Design review of a nanobody against a Massilia PqqD family chaperone

A helical glutamate stood out at this site, its acidic side chain ringed by both polar and aliphatic residues of the starting nanobody. It belonged to the target, the HPr-rel-A system PqqD family peptide chaperone from Massilia, possibly represented here by a single domain. All structures were modeled, so every binding effect is a prediction rather than a measurement.

Target sequence: MWQVIPGQSLAARQWDDELVVFNSLSGATHLLGLGATLLLGVLQEGPADESTLAAALHAEFALDAAEIGAQLPHMLARLAKLELIQPCPCSAV

Starting nanobody: QVQLQESGGGLVQAGSSLRLACAATGSVSGIILMGWYRQAPGKQRGMVAIIDSLGMTKYADSVKGRFTISRDNAKNTVYLQMNSLKPEDTATYYCHALLVRRDRGDITVKGYWGQGTQVTVSS

Modelled complex:
Amino acid sequence: MWQVIPGQSLAARQWDDELVVFNSLSGATHLLGLGATLLLGVLQEGPADESTLAAALHAEFALDAAEIGAQLPHMLARLAKLELIQPCPCSAV
Amino acid sequence: QVQLQESGGGLVQAGSSLRLACAATGSVSGIILMGWYRQAPGKQRGMVAIIDSLGMTKYADSVKGRFTISRDNAKNTVYLQMNSLKPEDTATYYCHALLVRRDRGDITVKGYWGQGTQVTVSS
């Protein structure tokens, strides 16, 4: 189960095929692709598990379940390292 | 339930412009992506342009530089400005929305489609 970091505000501007995202809480600027922004979009609506996040990627990308299963943990780990998301100890897991 | 209503399609000459609109109504909270797909006879439905809740846009290569997607978040409406239309742009254009639904702590992602609007470009 994953969630966004509480209390952050993100400002964004499109650049080519990527989104430049400024985090007002950390002061950091990130360059994110559509997969990452889609995951953030889901998590901004509330905590979600990996199966829900995978469903969002599958709905919008021509990727099979094996490709998503291989990529999703790395995408989440990267977003967590950028301090955009964190693990959620939510009881709904 | 969410309803997607497309408008703005029609028959135009090559080189012309059209503007499509898609309004989402009903239970519209949780929209994380809206966009346009198209399907020509004998072809599969393919992505034309999408915009997500963070403002990320993506376009099919065949429309880059000619089509522009935009969103009015207050109206839950997405627009597709189609310039320099070509006969190969002839298709039924479908509005698409992806929503996060929450029920008693359970969160799911669900996709919705409009009925489609015909765009026909004559040479």

Numbering runs sequentially along each chain, not by an antibody scheme. The glutamate was the target's Glu60, hydrogen-bonded to the binder's Tyr37 and His96. CDR1 lay against the target's Leu38, Gly41 and Val42, CDR2 spanned Gln14 to Leu19 and the helix around Thr37, and CDR3 ran from Glu45 to Glu60. Each step made substitutions in the parent, the best binder up to that point.

The first step put tyrosine in place of Ile32, serines in place of Gly55 and Thr57, and arginine in place of Val100. The predicted interaction lost much of its strength. No reliable pose emerged, leaving the cause open, although Ile32 and Val100 had both rested on the target's Val42, where larger side chains may have been hard to fit.

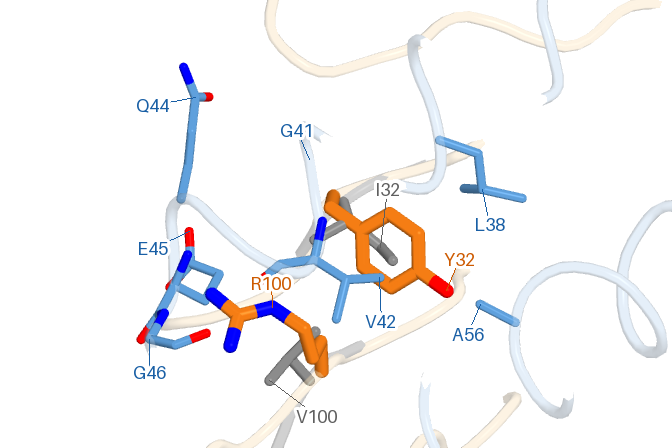
Tyr32 and Arg100 laid onto the parent's pose near the target's Val42 and Glu45, with old side chains gray, new ones orange and target residues blue. Throughout, dashed lines are the polar contacts of just the one model drawn; the text follows the consensus of the predictions, so the two can differ.

With isoleucine in place of Asp52 in CDR2, the mutant looked like an improvement in the prediction and became the parent. Aspartate had hydrogen-bonded to the target's Thr37, whereas isoleucine packed against Leu34, Thr37 and Leu38. Covering those leucines with hydrocarbon, without burying a charge, was probably worth more than the hydrogen bond.

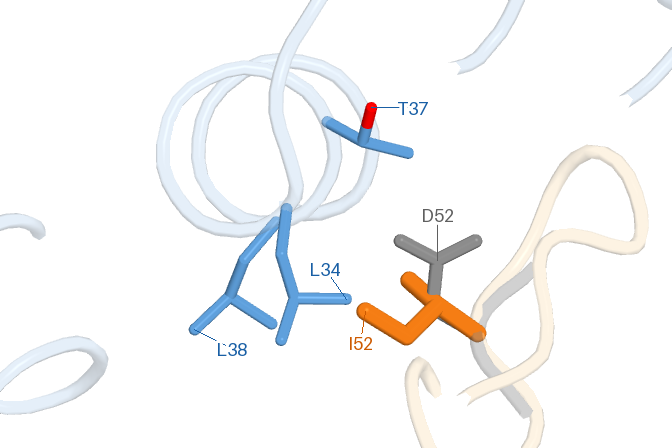
Isoleucine in place of Asp52, beside the target's Leu34, Thr37 and Leu38.

Tyrosine in place of Asp106 and leucine in place of Ile107 were predicted to leave the binder better able to bind, and both were carried forward. Leu107 kept the backbone hydrogen bond to the target's Thr52 but shifted its packing from there to Gly46. Tyr106 only grazed the target's Ala92 and Val93, where aspartate had made no lasting contact. Neither could be credited alone.

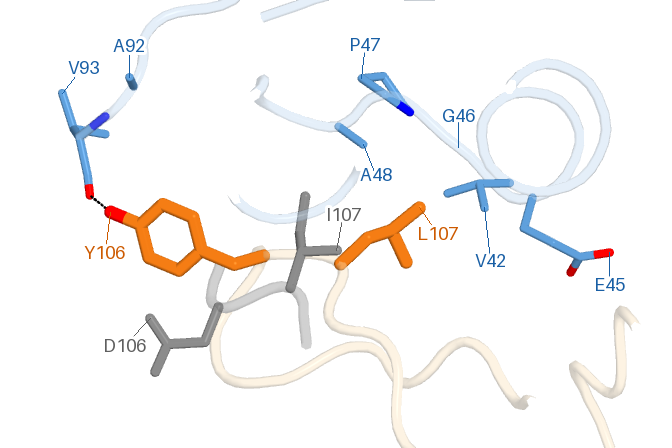
Tyr106 and Leu107 with the target's Gly46, Ala92 and Val93.

The next step put tyrosine in place of Ile52, and predicted affinity fell sharply. The ring met the same target residues, Leu34, Thr37 and Leu38, but the binder's Tyr37 lost its hydrogen bond to Glu60 and its Ile50 left Leu34. The extra bulk may have disturbed the surrounding fit.

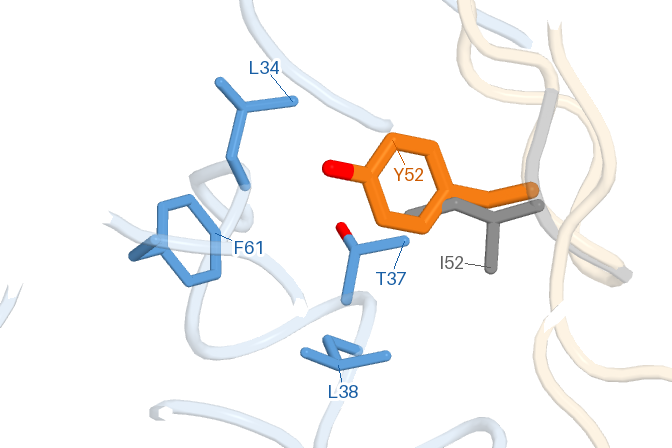
Tyrosine in place of Ile52, with the target's Leu34, Thr37, Leu38 and Phe61.

With methionine in place of Leu107 and leucine in place of Thr108, the modeled interaction kept about the same strength, and the parent stayed. Methionine reproduced the contacts with the target's Gly46 and Thr52, while position 108 still only brushed Thr52.

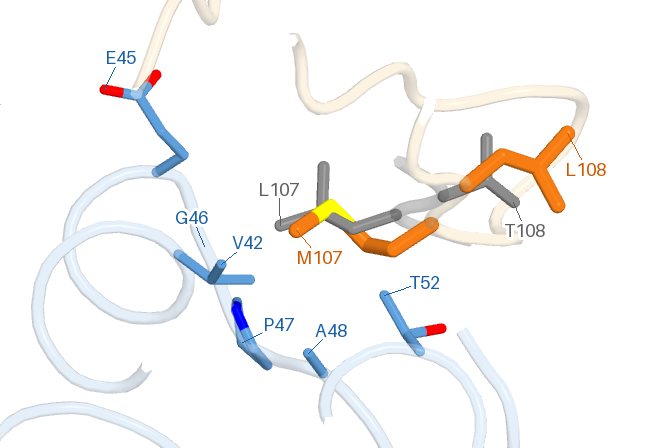
Met107 and Leu108 near the target's Gly46 and Thr52.

Serine in place of Ile52, with histidine in place of Tyr106, looked like a setback in the prediction. Serine hardly reached the target's Thr37 and gave up Leu34 and Leu38, while histidine found no steady partner. The lost nonpolar packing was the likelier cause, though it was not isolated.

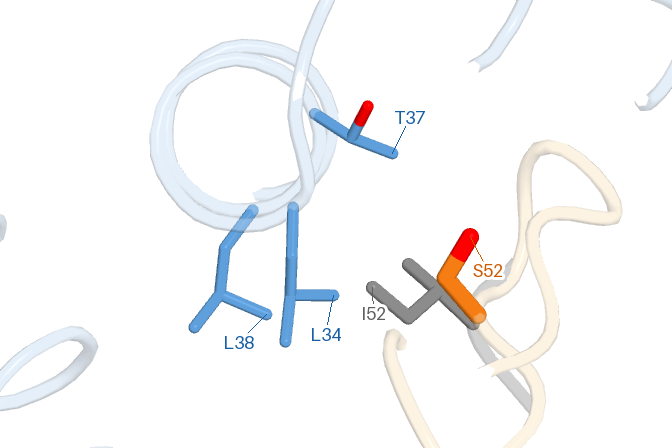
Serine in place of Ile52, facing the target's Leu34, Thr37 and Leu38.

Valine in place of Ile52 and lysine in place of Tyr106 were expected to leave the binder about as able to bind, and were not kept. Valine touched isoleucine's partners only lightly, and lysine formed a salt bridge with the target's Asp49. Either both substitutions were tolerated, or a gain offset a loss.

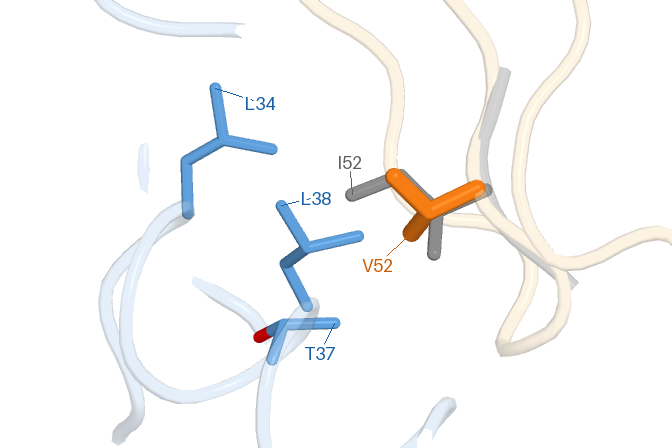
Valine in place of Ile52, near the target's Leu34, Thr37 and Leu38.

The binder then received tyrosine in place of Met56, isoleucines in place of Leu99 and Arg101, and alanine in place of Gly111. Its predicted affinity rose, making it the new parent. Tyr56 kept methionine's contacts with the target's Glu18, Leu19, Leu34 and Thr37, dropped Gly33, and added Gln14 and Asp17, hydrogen-bonding to the latter's backbone. A ring with a polar tip plausibly suited this mixed surface. The isoleucines had no steady contacts and Ala111 merely skimmed the target's Ala59, but the binder's Arg102 gained a salt bridge with Glu45, and the credit could not be divided.

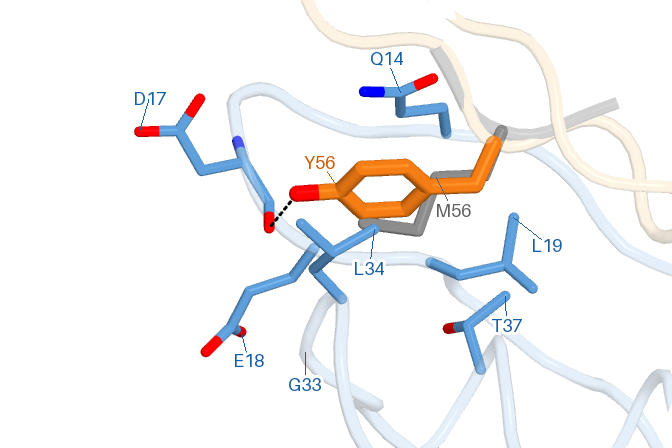
Tyrosine in place of Met56, among the target's Gln14, Asp17, Glu18, Leu19 and Leu34.

Another step combined tyrosine in place of Leu33, arginine in place of Ser53, methionine in place of Thr57 and valine in place of Leu98. The computed interaction weakened greatly. Tyr33 hydrogen-bonded to the target's Glu60 and Arg53 paired with its Glu45, but the binder's His96 lost Glu60. Val98 traded the target's Ala56 and Glu60 for Ala59, and Met57 held Gln14 only through the backbone. The new polar contacts apparently could not compensate.

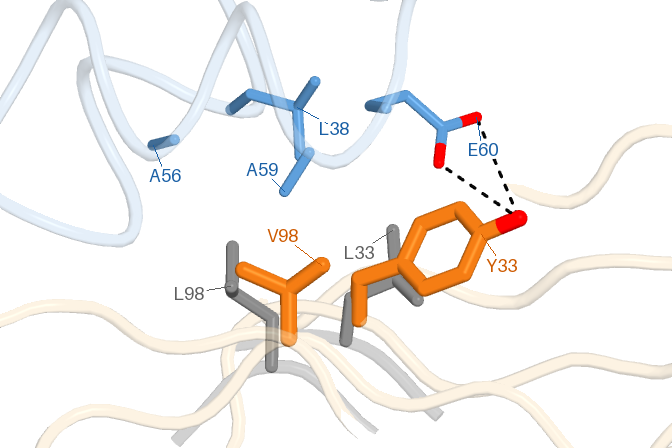
Tyr33 and Val98 with the target's Ala56, Ala59 and Glu60.

With arginine in place of Gly30 in CDR1, the mutant looked worse in the prediction. Glycine had scarcely met the target's Glu45, whereas arginine formed a salt bridge with it, and the binder's Val109 lost Ala55. The contacts did not clearly explain the decline, though the loop may have needed glycine's flexibility.

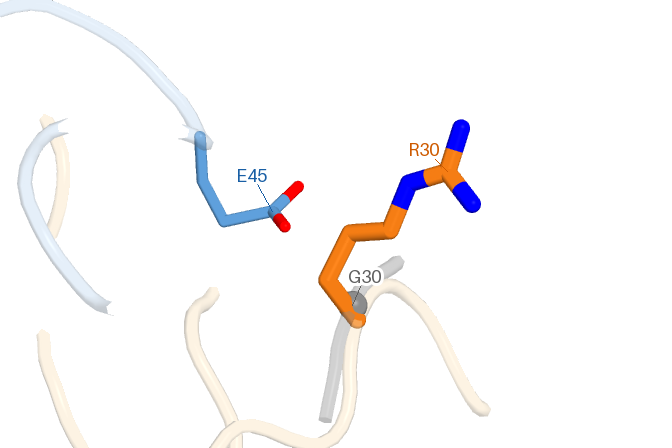
Arginine in place of Gly30, beside the target's Glu45.

Lysine in place of Leu98 was predicted to leave the binder less able to bind. Leucine had packed against the target's Ala56 and Glu60; lysine kept Ala56, formed a salt bridge with Glu60 and hydrogen-bonded to the backbone of Ala56 and His58. However, the binder's Ile32, Ile52 and Leu54 each lost some packing. Stripping water from the charge may also have cost more than the pairing returned.

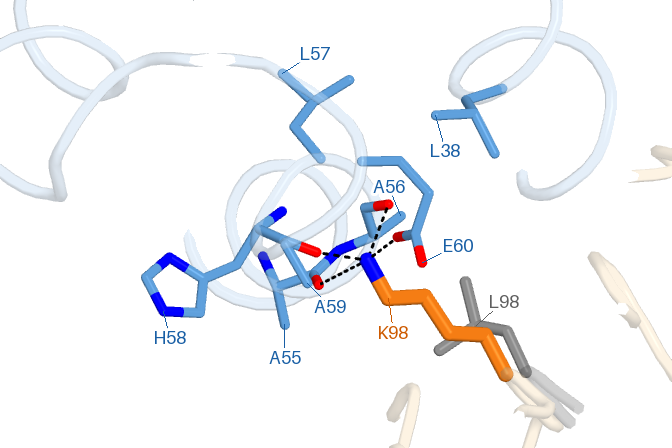
Lysine in place of Leu98, with the target's Ala56, His58 and Glu60.

The following step put phenylalanines in place of Ser29 and Leu107, tyrosine in place of Ile32 and glutamine in place of Leu98. Predicted affinity dropped steeply, and no dependable pose was found. Tyr32 had now twice accompanied such a result, hinting at limited room over the target's Gly41 and Val42, but it was never tested alone.

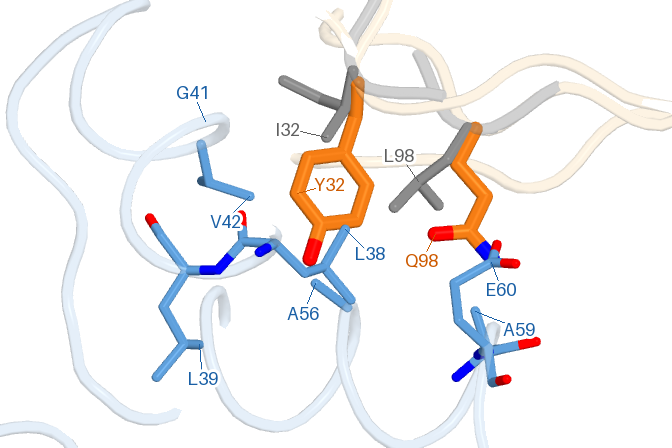
Tyr32 and Gln98 overlaid on the parent's pose, near the target's Gly41, Val42 and Glu60.

With glutamate in place of Arg102, the modeled interaction lost strength. Arginine had held the target's Glu45 through a salt bridge and a hydrogen bond to its backbone. Glutamate kept neither, as would be expected of one acid facing another.

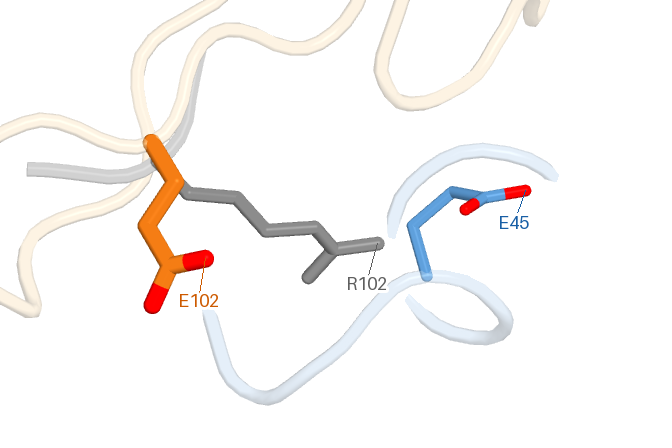
Glutamate in place of Arg102, near the target's Glu45.

A mutant with serine in place of Gly30, leucine in place of Thr57, arginine in place of Val100 and phenylalanine in place of Arg102 looked like a move backward in the prediction. Ser30 met the target's Glu45, and Arg100 left it to hydrogen-bond with the backbone of Val42, Gly46 and Pro47. Phe102 lost Glu45, Leu57 kept only the backbone bond to Gln14, and the binder's Ile52 slipped off Leu34 and Leu38. Any of these losses could have contributed.

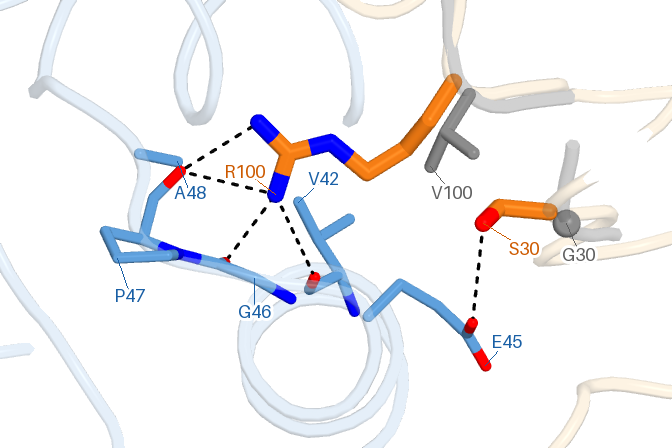
Ser30 and Arg100 with the target's Val42, Glu45, Gly46 and Pro47.

Asparagine in place of Leu33, valine in place of Ile52, tryptophan in place of Leu107 and aspartate in place of Val109 were predicted to leave the binder far less able to bind. The pose was too uncertain to interpret. Val109 had covered the target's Val42, Ala55 and Ala56, probably a poor setting for a charge.

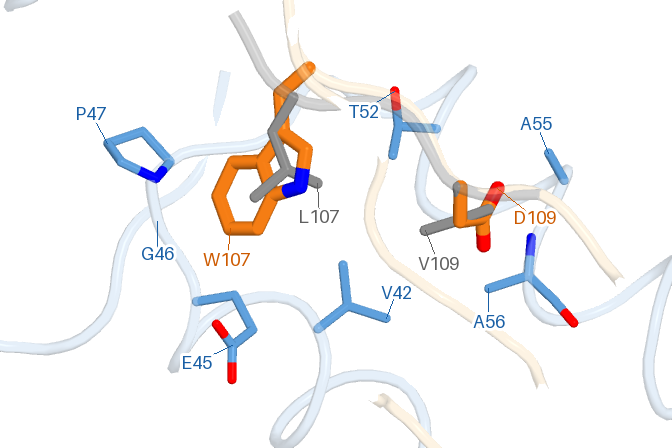
Trp107 and Asp109 superimposed on the parent's pose, near the target's Val42, Gly46, Ala55 and Ala56.

The binder next took histidines in place of Ile32 and Leu54 and tyrosines in place of Leu107 and Val109. Its computed affinity fell a long way, without a credible pose. All were aliphatic interface residues exchanged for rings, including Leu54, which had lain against the target's Leu19, Thr37, Leu40 and Gln44. Crowding was plausible but unproven.

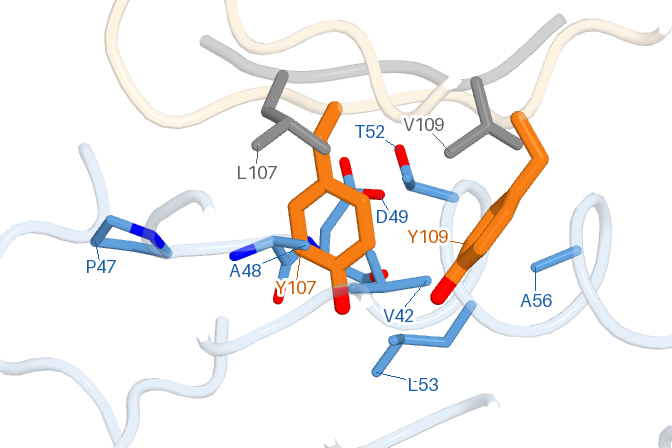
Tyr107 and Tyr109 set onto the parent's pose, near the target's Val42, Thr52 and Ala56.

With only tyrosine in place of Leu33, the predicted interaction lost a great deal of strength. Tyrosine added a hydrogen bond to the target's Glu60, which leucine had simply packed against, but the binder's His96 and Leu98 stopped packing there and its Ile32 left Gly41. The ring seemed to displace its neighbors, and may have accounted for much of the loss in the earlier Tyr33 combination.

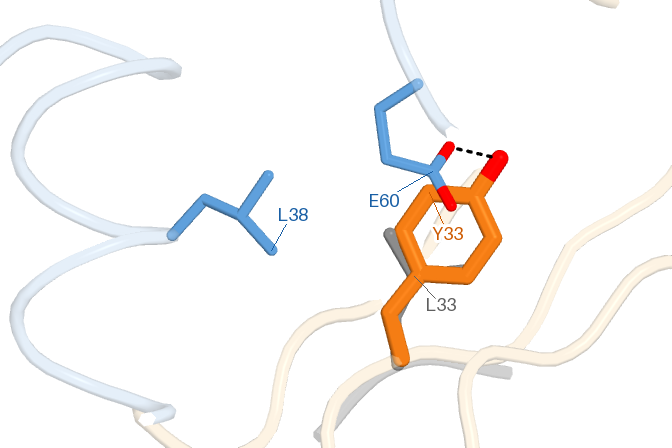
Tyrosine in place of Leu33, with the target's Leu38 and Glu60.

Valine in place of Ile32, histidine in place of Tyr56, glutamate in place of Arg102 and aspartate in place of Val109 together looked like a large predicted setback. No trustworthy pose remained to show why. Glu102 had already been unfavorable alone, and Asp109 added more negative charge against an acidic site.

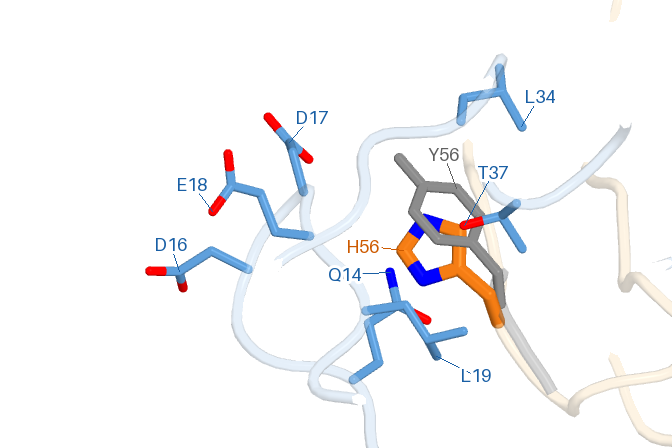
His56 laid onto the parent's pose, near the target's Gln14, Asp17, Glu18 and Leu19.

Threonine in place of Gly30 and asparagine in place of Leu98 were expected to leave the binder much less able to bind. Thr30 hydrogen-bonded to the target's Glu45, and Asn98 to Glu60 and the Ala56 backbone. Leucine's packing disappeared, however, and the binder's Leu54 and Val109 lost Gln44 and Ala55, respectively. Polar bonds again seemed a poor exchange for fit, though the substitutions were not separated.

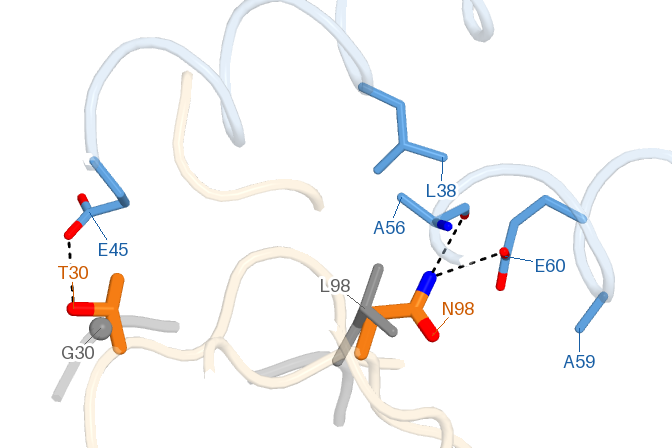
Thr30 and Asn98 with the target's Glu45, Ala56 and Glu60.

The best design was therefore the parent from the eighth step, carrying Ile52, Tyr56, Ile99, Ile101, Tyr106, Leu107 and Ala111. It was predicted to bind far better than the starting nanobody, with a confidently modeled interface.

Final sequence: QVQLQESGGGLVQAGSSLRLACAATGSVSGIILMGWYRQAPGKQRGMVAIIISLGYTKYADSVKGRFTISRDNAKNTVYLQMNSLKPEDTATYYCHALIVIRDRGYLTVKAYWGQGTQVTVSS

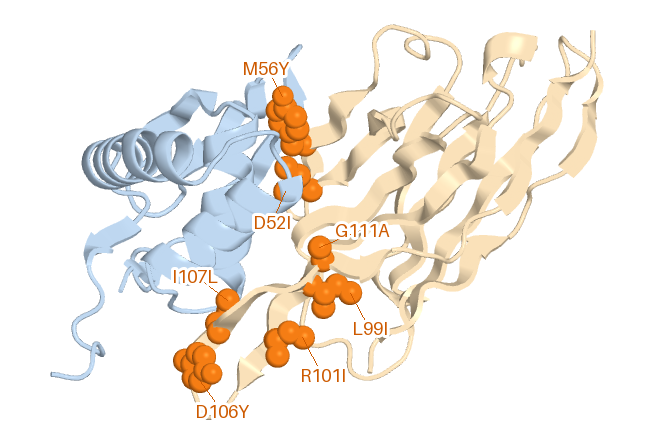
The final complex, with the target pale blue, the binder pale orange and side chains that differ from the start as orange spheres.

For this target, the predictions favored medium-sized aliphatic side chains over the helices: the binder's Ile52 on Leu34, Thr37 and Leu38, and Leu33 and Leu98 around Glu60. Ile32, Leu54, Val100 and Val109 appeared to serve similarly, though they were only varied in combinations. At the polar margins, the favored binder had Tyr56 and Thr57 toward the target's Gln14 to Leu19, His96 bonded to Glu60 and a positive Arg102 at Glu45. Position 107 accepted leucine or methionine while bonding through its backbone to the target's Thr52.

The predictions disfavored tyrosine at binder positions 33 and 52, lysine at 98 and an acid at 102, and no variant that replaced Gly30 matched its parent. Added salt bridges or hydrogen bonds to the target's glutamates generally did not pay when existing packing was lost.